# Designing a minibinder against a Corynebacterium DUF2267 protein

A lysine stands out among the isoleucines and valines on one helix of this site, offering both a charged tip and a long hydrocarbon stem. It belongs to the target, a DUF2267 domain-containing protein from Corynebacterium, whose sequence here may cover only one domain. The binder was a three-helix miniprotein of 93 residues. All complexes were modeled, and every binding outcome was predicted from them rather than measured.

Target sequence: MASFKEQLTGAHKDAVVADLVSLTERTVDAQSGISGKLVQGAYKAGKKVDSGLPEKAMRGLLPELASDLEPFWDEYAGGDRSGSFGEFLDARKEQVSSILLETADRQAGKVNNPTINKVYSPIRGKVAKIVEKTVPEIGDTLAKHVEG

Starting binder: SEEELEKKIEKFLKKLEKILKKLKKAIKKGDEEKAIKVIAKIMEAVLKMVNIDEDDDDDDDEETVLKFLFWAMFFLLGLARWIQEAAKKKKKQ

Predicted structure:
């Protein structure tokens, strides 16, 4: 049986990327009010300039994201699978959110650019509290593409 | 006020579109260094806009703005990594 990461980054990669883009779009579309105008306008501007940007971004993130979530998938798949993978991650959301922030830290480190490093730090500080709320949907989106 | 925040958002979105066009041009040319520098400028602009939103009004949209910042951060880092990997593949060929 191919591993969680191997399945997500191998033959299923295009479908996984498409579903992560779809998750982003549904999240953007669900926003309302003045802050929703900001979010929706920013996403629209990106797609207007290059419709492939969301896909490229998700392709850049997927290998490390899959690698970091693999231990959780292995525990979930090796147990009784009570509930969805997203629900499993939600029950552990503090640990999972810390790992997602570490994924971002490693990505920023691999980019290895002084200007990105300077702007990344204050961004990371601001978003730490909200990462927990993204966990279940990311998990369920990825689980759709994994067998075993 | 809401009206002032909307004006700042519109100005930000116009600026963002211009910066994104520079990014597209750099990616098309294969100019890795320029593309990553432009991504850093986008991250700076997003952070500045988020900080303005927090200062200008205490609307109950803090969660929306922070989710935007998180996804923008994740998106832009992913894009930078994609650019770097694409450049590596070109050099190996």
């Amino acid at each position: 049986m191919a591993s969680f990461k191997e399945q997500l980054t191998g033959a299923h990669k295009d479908a996984v990327v498409a579903d992560l883009v779809s998750l982003t779009e549904r999240t953007v579309d669900a926003q309302s009010g003045i802050s929703g105008k900001l979010v929706q306008g920013a996403y629209k501007a990106g797609k207007k300039v290059d419709s492939g940007l969301p896909e490229k971004a998700m392709r850049g993130l997927l290998p490390e994201l899959a690698s970091d979530l693999e231990p959780f998938w292995d525990e979930y798949a090796g147990g009784d699978r009570s509930g969805s993978f997203g629900e499993f991650l939600d029950a552990r959301k503090e640990q999972v959110s810390s790992i997602l922030l570490e994924t971002a830290d490693r990505q920023a480190g691999k980019v290895n650019n002084p200007t990105i490093n300077k702007v990344y730090s204050p961004i990371r500080g601001k978003v730490a509290k909200i990462v927990e709320k993204t966990v279940p949907e990311i998990g369920d989106t990825l689980a759709k593409h994994v067998e075993g | 006020s809401e009206e002032e925040l909307e004006k700042k958002i519109e100005k930000f979105l116009k600026k963002l579109e211009k910066i994104l066009k520079k990014l597209k041009k750099a990616i098309k040319k294969g100019d890795e260094e320029k593309a990553i520098k432009v991504i850093a400028k986008i991250m700076e602009a997003v952070l500045k806009m988020v900080n303005i939103d927090e200062d200008d009004d205490d609307d109950d949209d803090e969660e929306t703005v922070l989710k935007f910042l998180f996804w923008a951060m994740f998106f832009l880092l992913g894009l930078a990594r994609w650019i770097q990997e694409a450049a590596k593949k070109k050099k190996k060929q």

Each variant carried two substitutions in the binder and was compared with the baseline, the best design up to that point.

## 1. E6L and D53M

The predicted consequence of E6L with D53M was stronger binding. On the binder's first helix, leucine gave up glutamate's salt bridge to target K37 but lay against that lysine and I34. On the second helix, D53 had only grazed target S35, whereas methionine reached I34, S35 and L38. Covering this largely nonpolar patch probably outweighed the lost charge pair, though neither substitution was tested alone. This variant became the baseline.

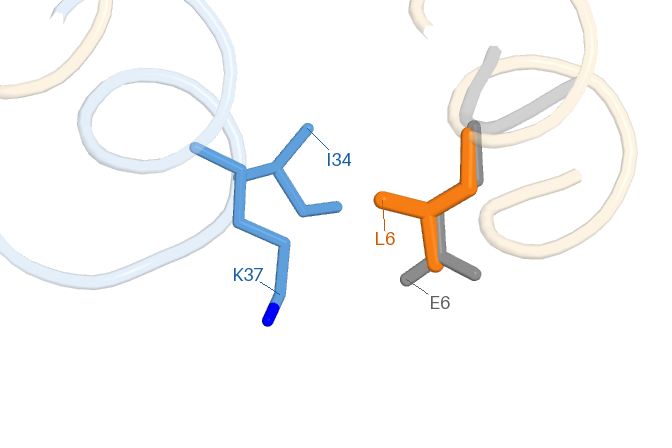
E6L beside target I34 and K37, with the old side chain in gray, the new one in orange and target residues in blue. Each close-up shows one of several predicted models, with close polar atoms joined by dashes; the description keeps to bonds found in a majority of the models.

## 2. L69F and F75N

The L69F/F75N variant was classed as affinity-reducing in the prediction. Both positions lay on the binder's third helix. Phenylalanine at 69 left the leucine's place against target I123, K126 and V127 and met L38 instead. Asparagine at 75 kept target A57 but lost L53 and P54. Either a poorly fitting ring or a small polar group on a hydrophobic surface could have been responsible. The baseline stayed.

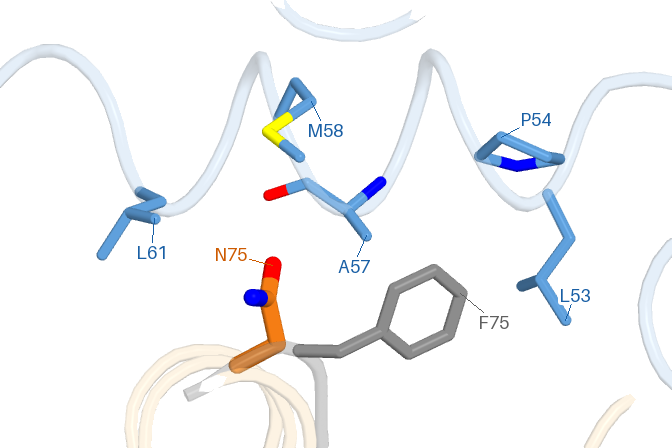
F75N with target L53, P54, A57, M58 and L61.

## 3. D61V and L79A

With D61V and L79A, predicted affinity for the target was maintained. Valine, early in the binder's third helix, sat more closely against target S35 than aspartate had. Farther along, alanine kept target L53 but no longer reached K56 or A57. Either the leucine's extra reach mattered little or the valine compensated. Neither substitution was kept.

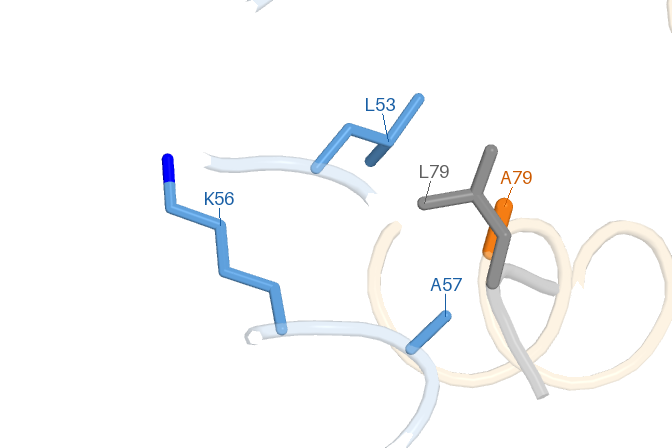
L79A with target L53, K56 and A57.

## 4. E44I and K67V

Introducing E44I and K67V was predicted to leave binding intact. Binder position 44 still touched target V119, and position 67 still touched I130. The hydrocarbon stems of glutamate and lysine may already have supplied what these nonpolar neighbors could use. The baseline was unchanged.

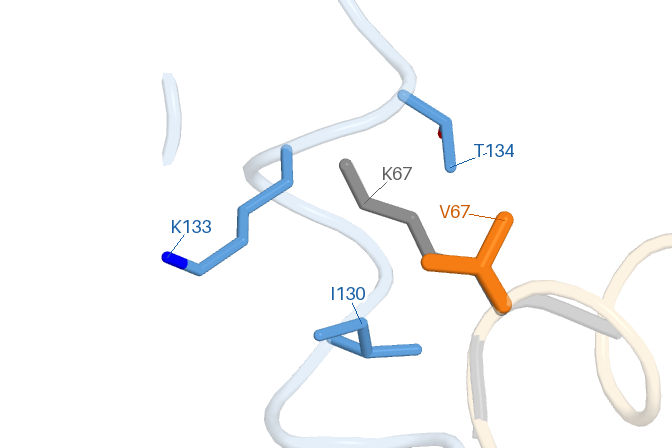
K67V near target I130, K133 and T134.

## 5. A40S and F70M

The modeled grip of the A40S/F70M variant was no tighter or looser than before. Serine, on the binder's second helix, stayed against target T115 and I116. Methionine retained the phenylalanine's contacts with target V127, V131 and T134 and added I130, suggesting that a flexible nonpolar chain could stand in for the ring. The pair was not carried forward.

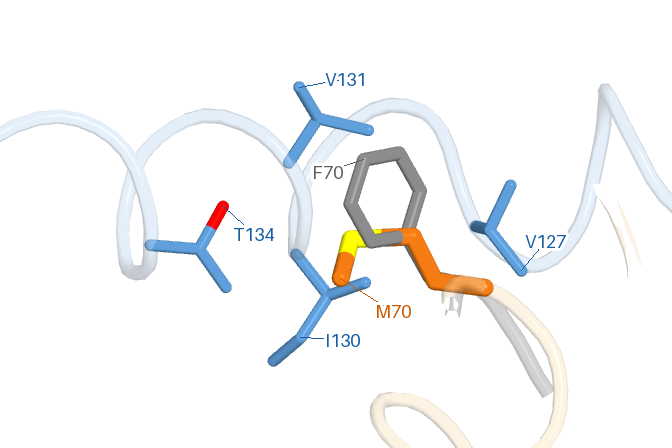
F70M among target V127, I130, V131 and T134.

## 6. L20Y and V65I

Predicted binding after L20Y and V65I was essentially unchanged. The leucine on the binder's first helix had rested on target A45 and V49, and the larger tyrosine also reached G46 and L53. Binder position 65 only brushed target S35 with either side chain. The wider contact brought no evident gain, and the baseline stood.

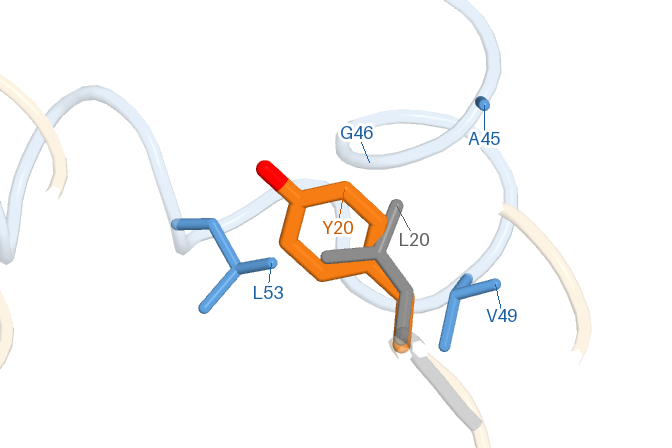
L20Y beside target A45, G46, V49 and L53.

## 7. L16R and L47M

The computed consequence of L16R with L47M was greatly weakened binding. Binder L16 had lain against target A42, but arginine found no stable contact. Methionine at 47 preserved the contacts with target P122, I123 and K126. Arginine was therefore the likelier cause, since a long, charged side chain is ill suited to a close nonpolar fit, although the pairing left this unproven. The variant was dropped.

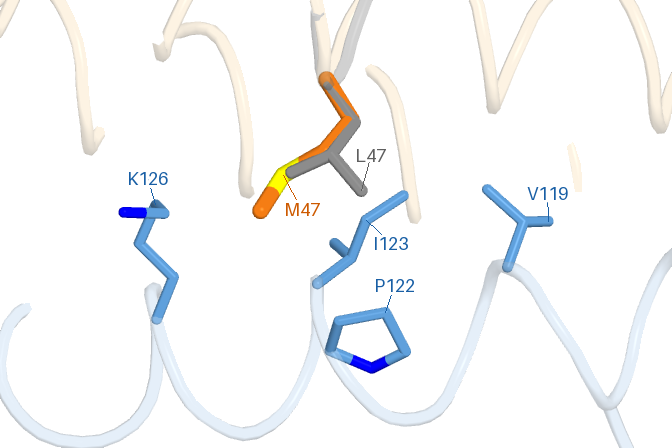
L47M with target V119, P122, I123 and K126.

## 8. L16I and L79Y

The L16I/L79Y variant was classed as affinity-neutral in the model. Isoleucine kept target A42 and added A45, consistent with binder position 16 preferring a nonpolar residue. Tyrosine at 79 held the leucine's contacts with target L53, K56 and A57 and formed a hydrogen bond to D50. Such a bond must compete with water, which may explain the lack of benefit. Neither substitution was adopted.

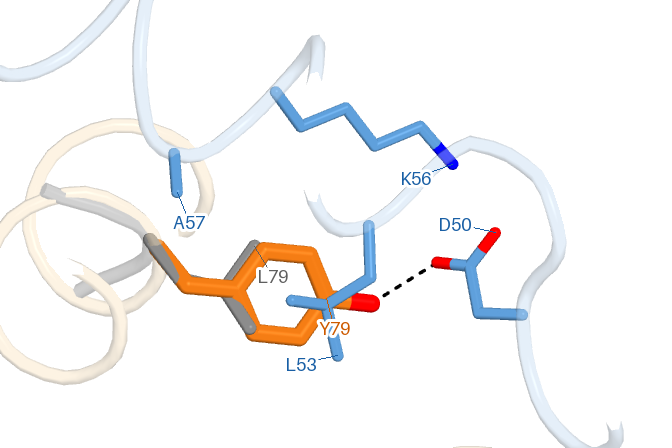
L79Y with target D50, L53, K56 and A57.

## 9. A40G and M53F

Predicted affinity held steady with A40G and M53F. Without alanine's methyl group, binder position 40 only skimmed target T115, I116 and V119. Phenylalanine covered the same target residues as methionine, I34, S35 and L38, so that patch appeared to accept either kind of large hydrophobic side chain. The baseline kept alanine and methionine.

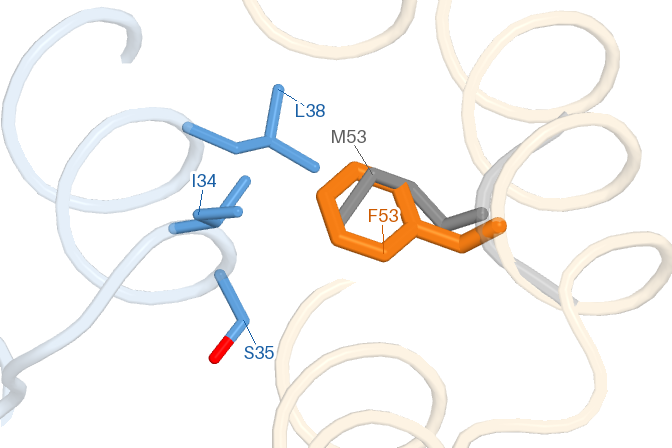
M53F against target I34, S35 and L38.

## 10. N51L and F70I

Introducing N51L and F70I left modeled binding about where it was. On the binder's second helix, leucine traded asparagine's hydrogen bond to target K126 for nonpolar contact with the same lysine. Isoleucine at 70, like methionine earlier, touched target V127, I130, V131 and T134, again suggesting that an aromatic ring was optional. The baseline remained.

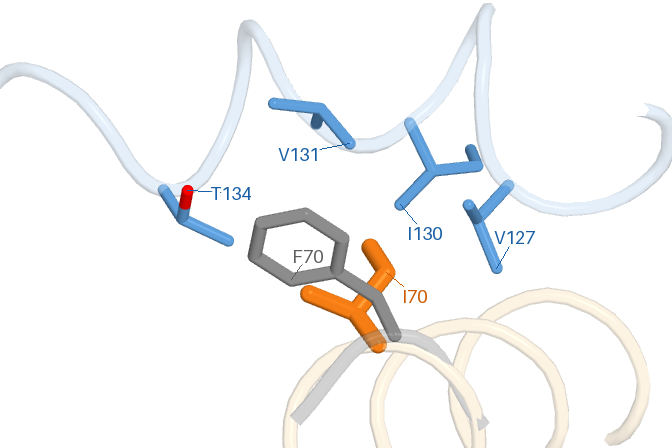
F70I among target V127, I130, V131 and T134.

## 11. L6Y and L77M

The L6Y/L77M variant was expected to hold the target about as tightly as the baseline did. Tyrosine lay against target I34 and K37, just as leucine had. Methionine, on the binder's third helix, kept target Q107 and A108 but exchanged A104 and Y120 for V111 and I116. This looked like an even trade between hydrophobic contacts, and the variant was set aside.

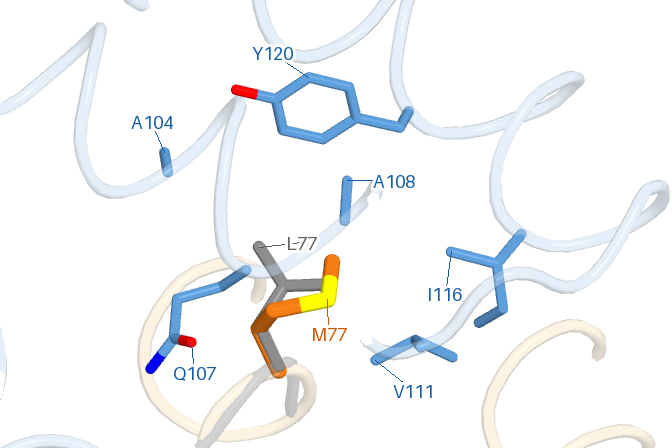
L77M with target A104, Q107, A108, V111, I116 and Y120.

## 12. W71I and F75M

Binding after W71I and F75M was predicted to improve. Binder W71 had contacted target M58 and I138, while isoleucine only grazed T24, T27 and V28. Methionine at 75 kept target P54 and A57 and exchanged L53 for Y43, remaining nonpolar where the earlier asparagine had not. Elsewhere, binder F70 gained target I130, and binder R81 formed a hydrogen bond to target Q107.

Removing bulky rings may have let the third helix settle better, but the contacts did not clearly explain the gain or single out either substitution. This variant became the baseline.

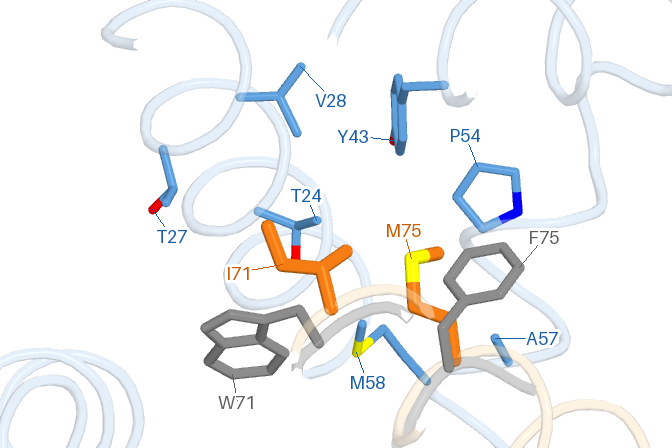
F75M and W71I with target T24, T27, V28, Y43, P54, A57 and M58.

## 13. K24P and F68K

The prediction classed K24P with F68K as affinity-reducing. Proline, on the binder's first helix, stayed near target V49 and D50 but lost the hydrogen bond to the V49 backbone. Lysine at 68 kept target V39 and gave up L38 and A42, instead touching V28 and hydrogen bonding to S32 and the backbone of V28 and A30. These bonds may not have repaid the lost hydrophobic contact, and proline may also have strained its helix. The baseline was retained.

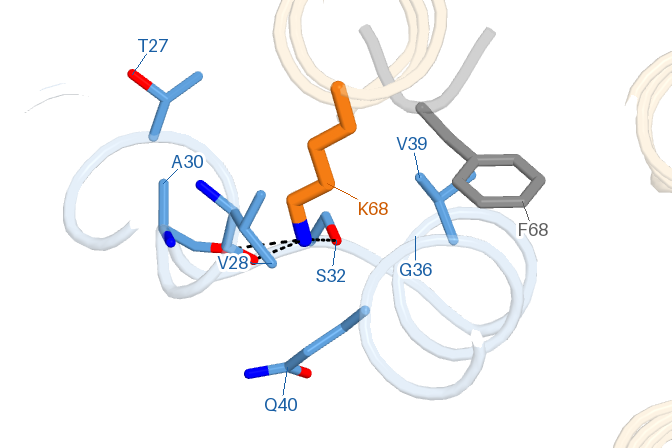
F68K with target T27, V28, A30, S32, G36, V39 and Q40.

## 14. L79I and W82Y

With L79I and W82Y, computed affinity was maintained. Isoleucine kept target L53 and A57 but lost K56. Tyrosine, late in the binder's third helix, lay along target K56 and R59 as tryptophan had, and either ring is chemically suited to such long, positively charged side chains. Neither substitution was carried forward.

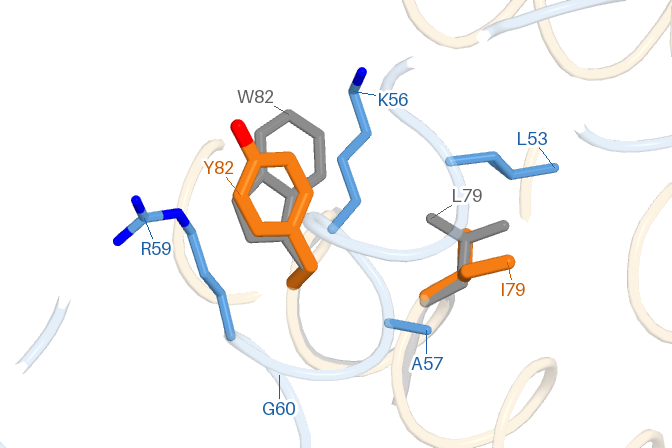
L79I and W82Y with target L53, K56, A57, R59 and G60.

## 15. L5E and L20R

Introducing L5E and L20R lowered predicted binding. Glutamate made only glancing contact with target I34, where leucine had rested. Arginine kept target A45 and V49 but also lay against the like-charged K48, and binder K24 lost its hydrogen bond to the V49 backbone. Since the tyrosine variant at 20 had been neutral, charge seemed a likelier problem than size, at either or both positions. The baseline stayed.

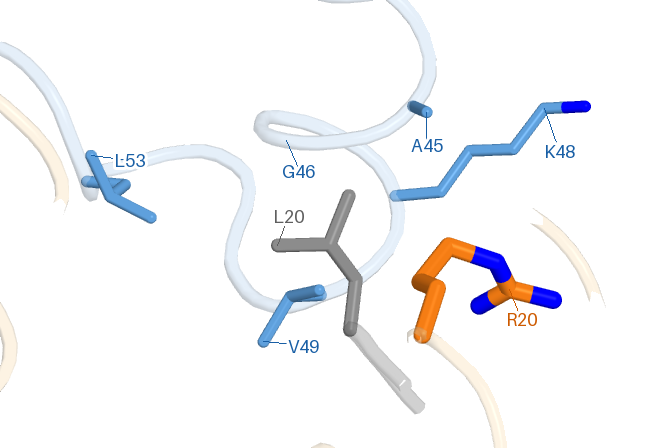
L20R with target A45, G46, K48, V49 and L53.

## What the predictions favored

The best design was variant 12, carrying E6L, D53M, W71I and F75M. It was predicted to bind far better than the starting design, with a confidently modeled interface.

Final binder: SEEELLKKIEKFLKKLEKILKKLKKAIKKGDEEKAIKVIAKIMEAVLKMVNIMEDDDDDDDEETVLKFLFIAMFMLLGLARWIQEAAKKKKKQ

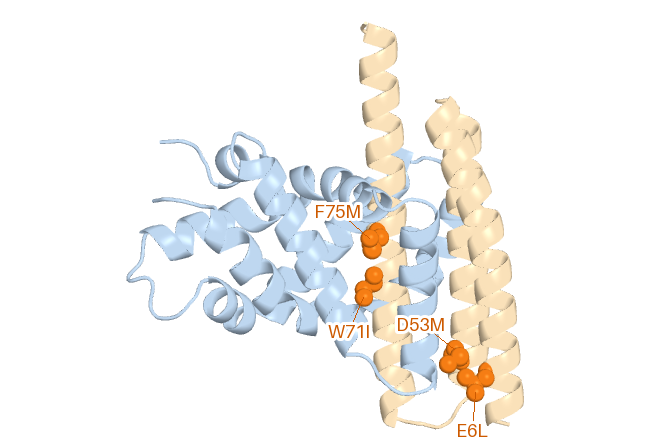
The whole final complex, with the target in pale blue, the binder in pale orange and side chains that differ from the start as orange spheres.

The predictions favored a broad hydrophobic face. Sizable nonpolar residues at binder positions 5, 6 and 53 covered the target's I34 to L38 patch, while binder L16, L20 and F68 continued along target A42, A45 and V49. Binder L47, L69 and F70 lined the target helix bearing I123, K126 and V127. Methionine at binder 75, paired with isoleucine at 71, was preferred to the original rings. Salt bridges from binder E17, E54 and E63 to target K48, K126 and K133 accompanied this face but were never tested by substitution.

Binder positions 6, 53, 70 and 77 accepted other hydrophobic residues, 79 accepted a range of sizes, and 82 took either aromatic tried, all without predicted gain. Because substitutions came in pairs, the warnings apply to combinations. The predictions disfavored L16R with L47M most, and also L5E with L20R, K24P with F68K, and L69F with F75N. Their shared feature, and the main thing to avoid, was a charged or polar side chain in place of a hydrophobic one that had rested on nonpolar target surface.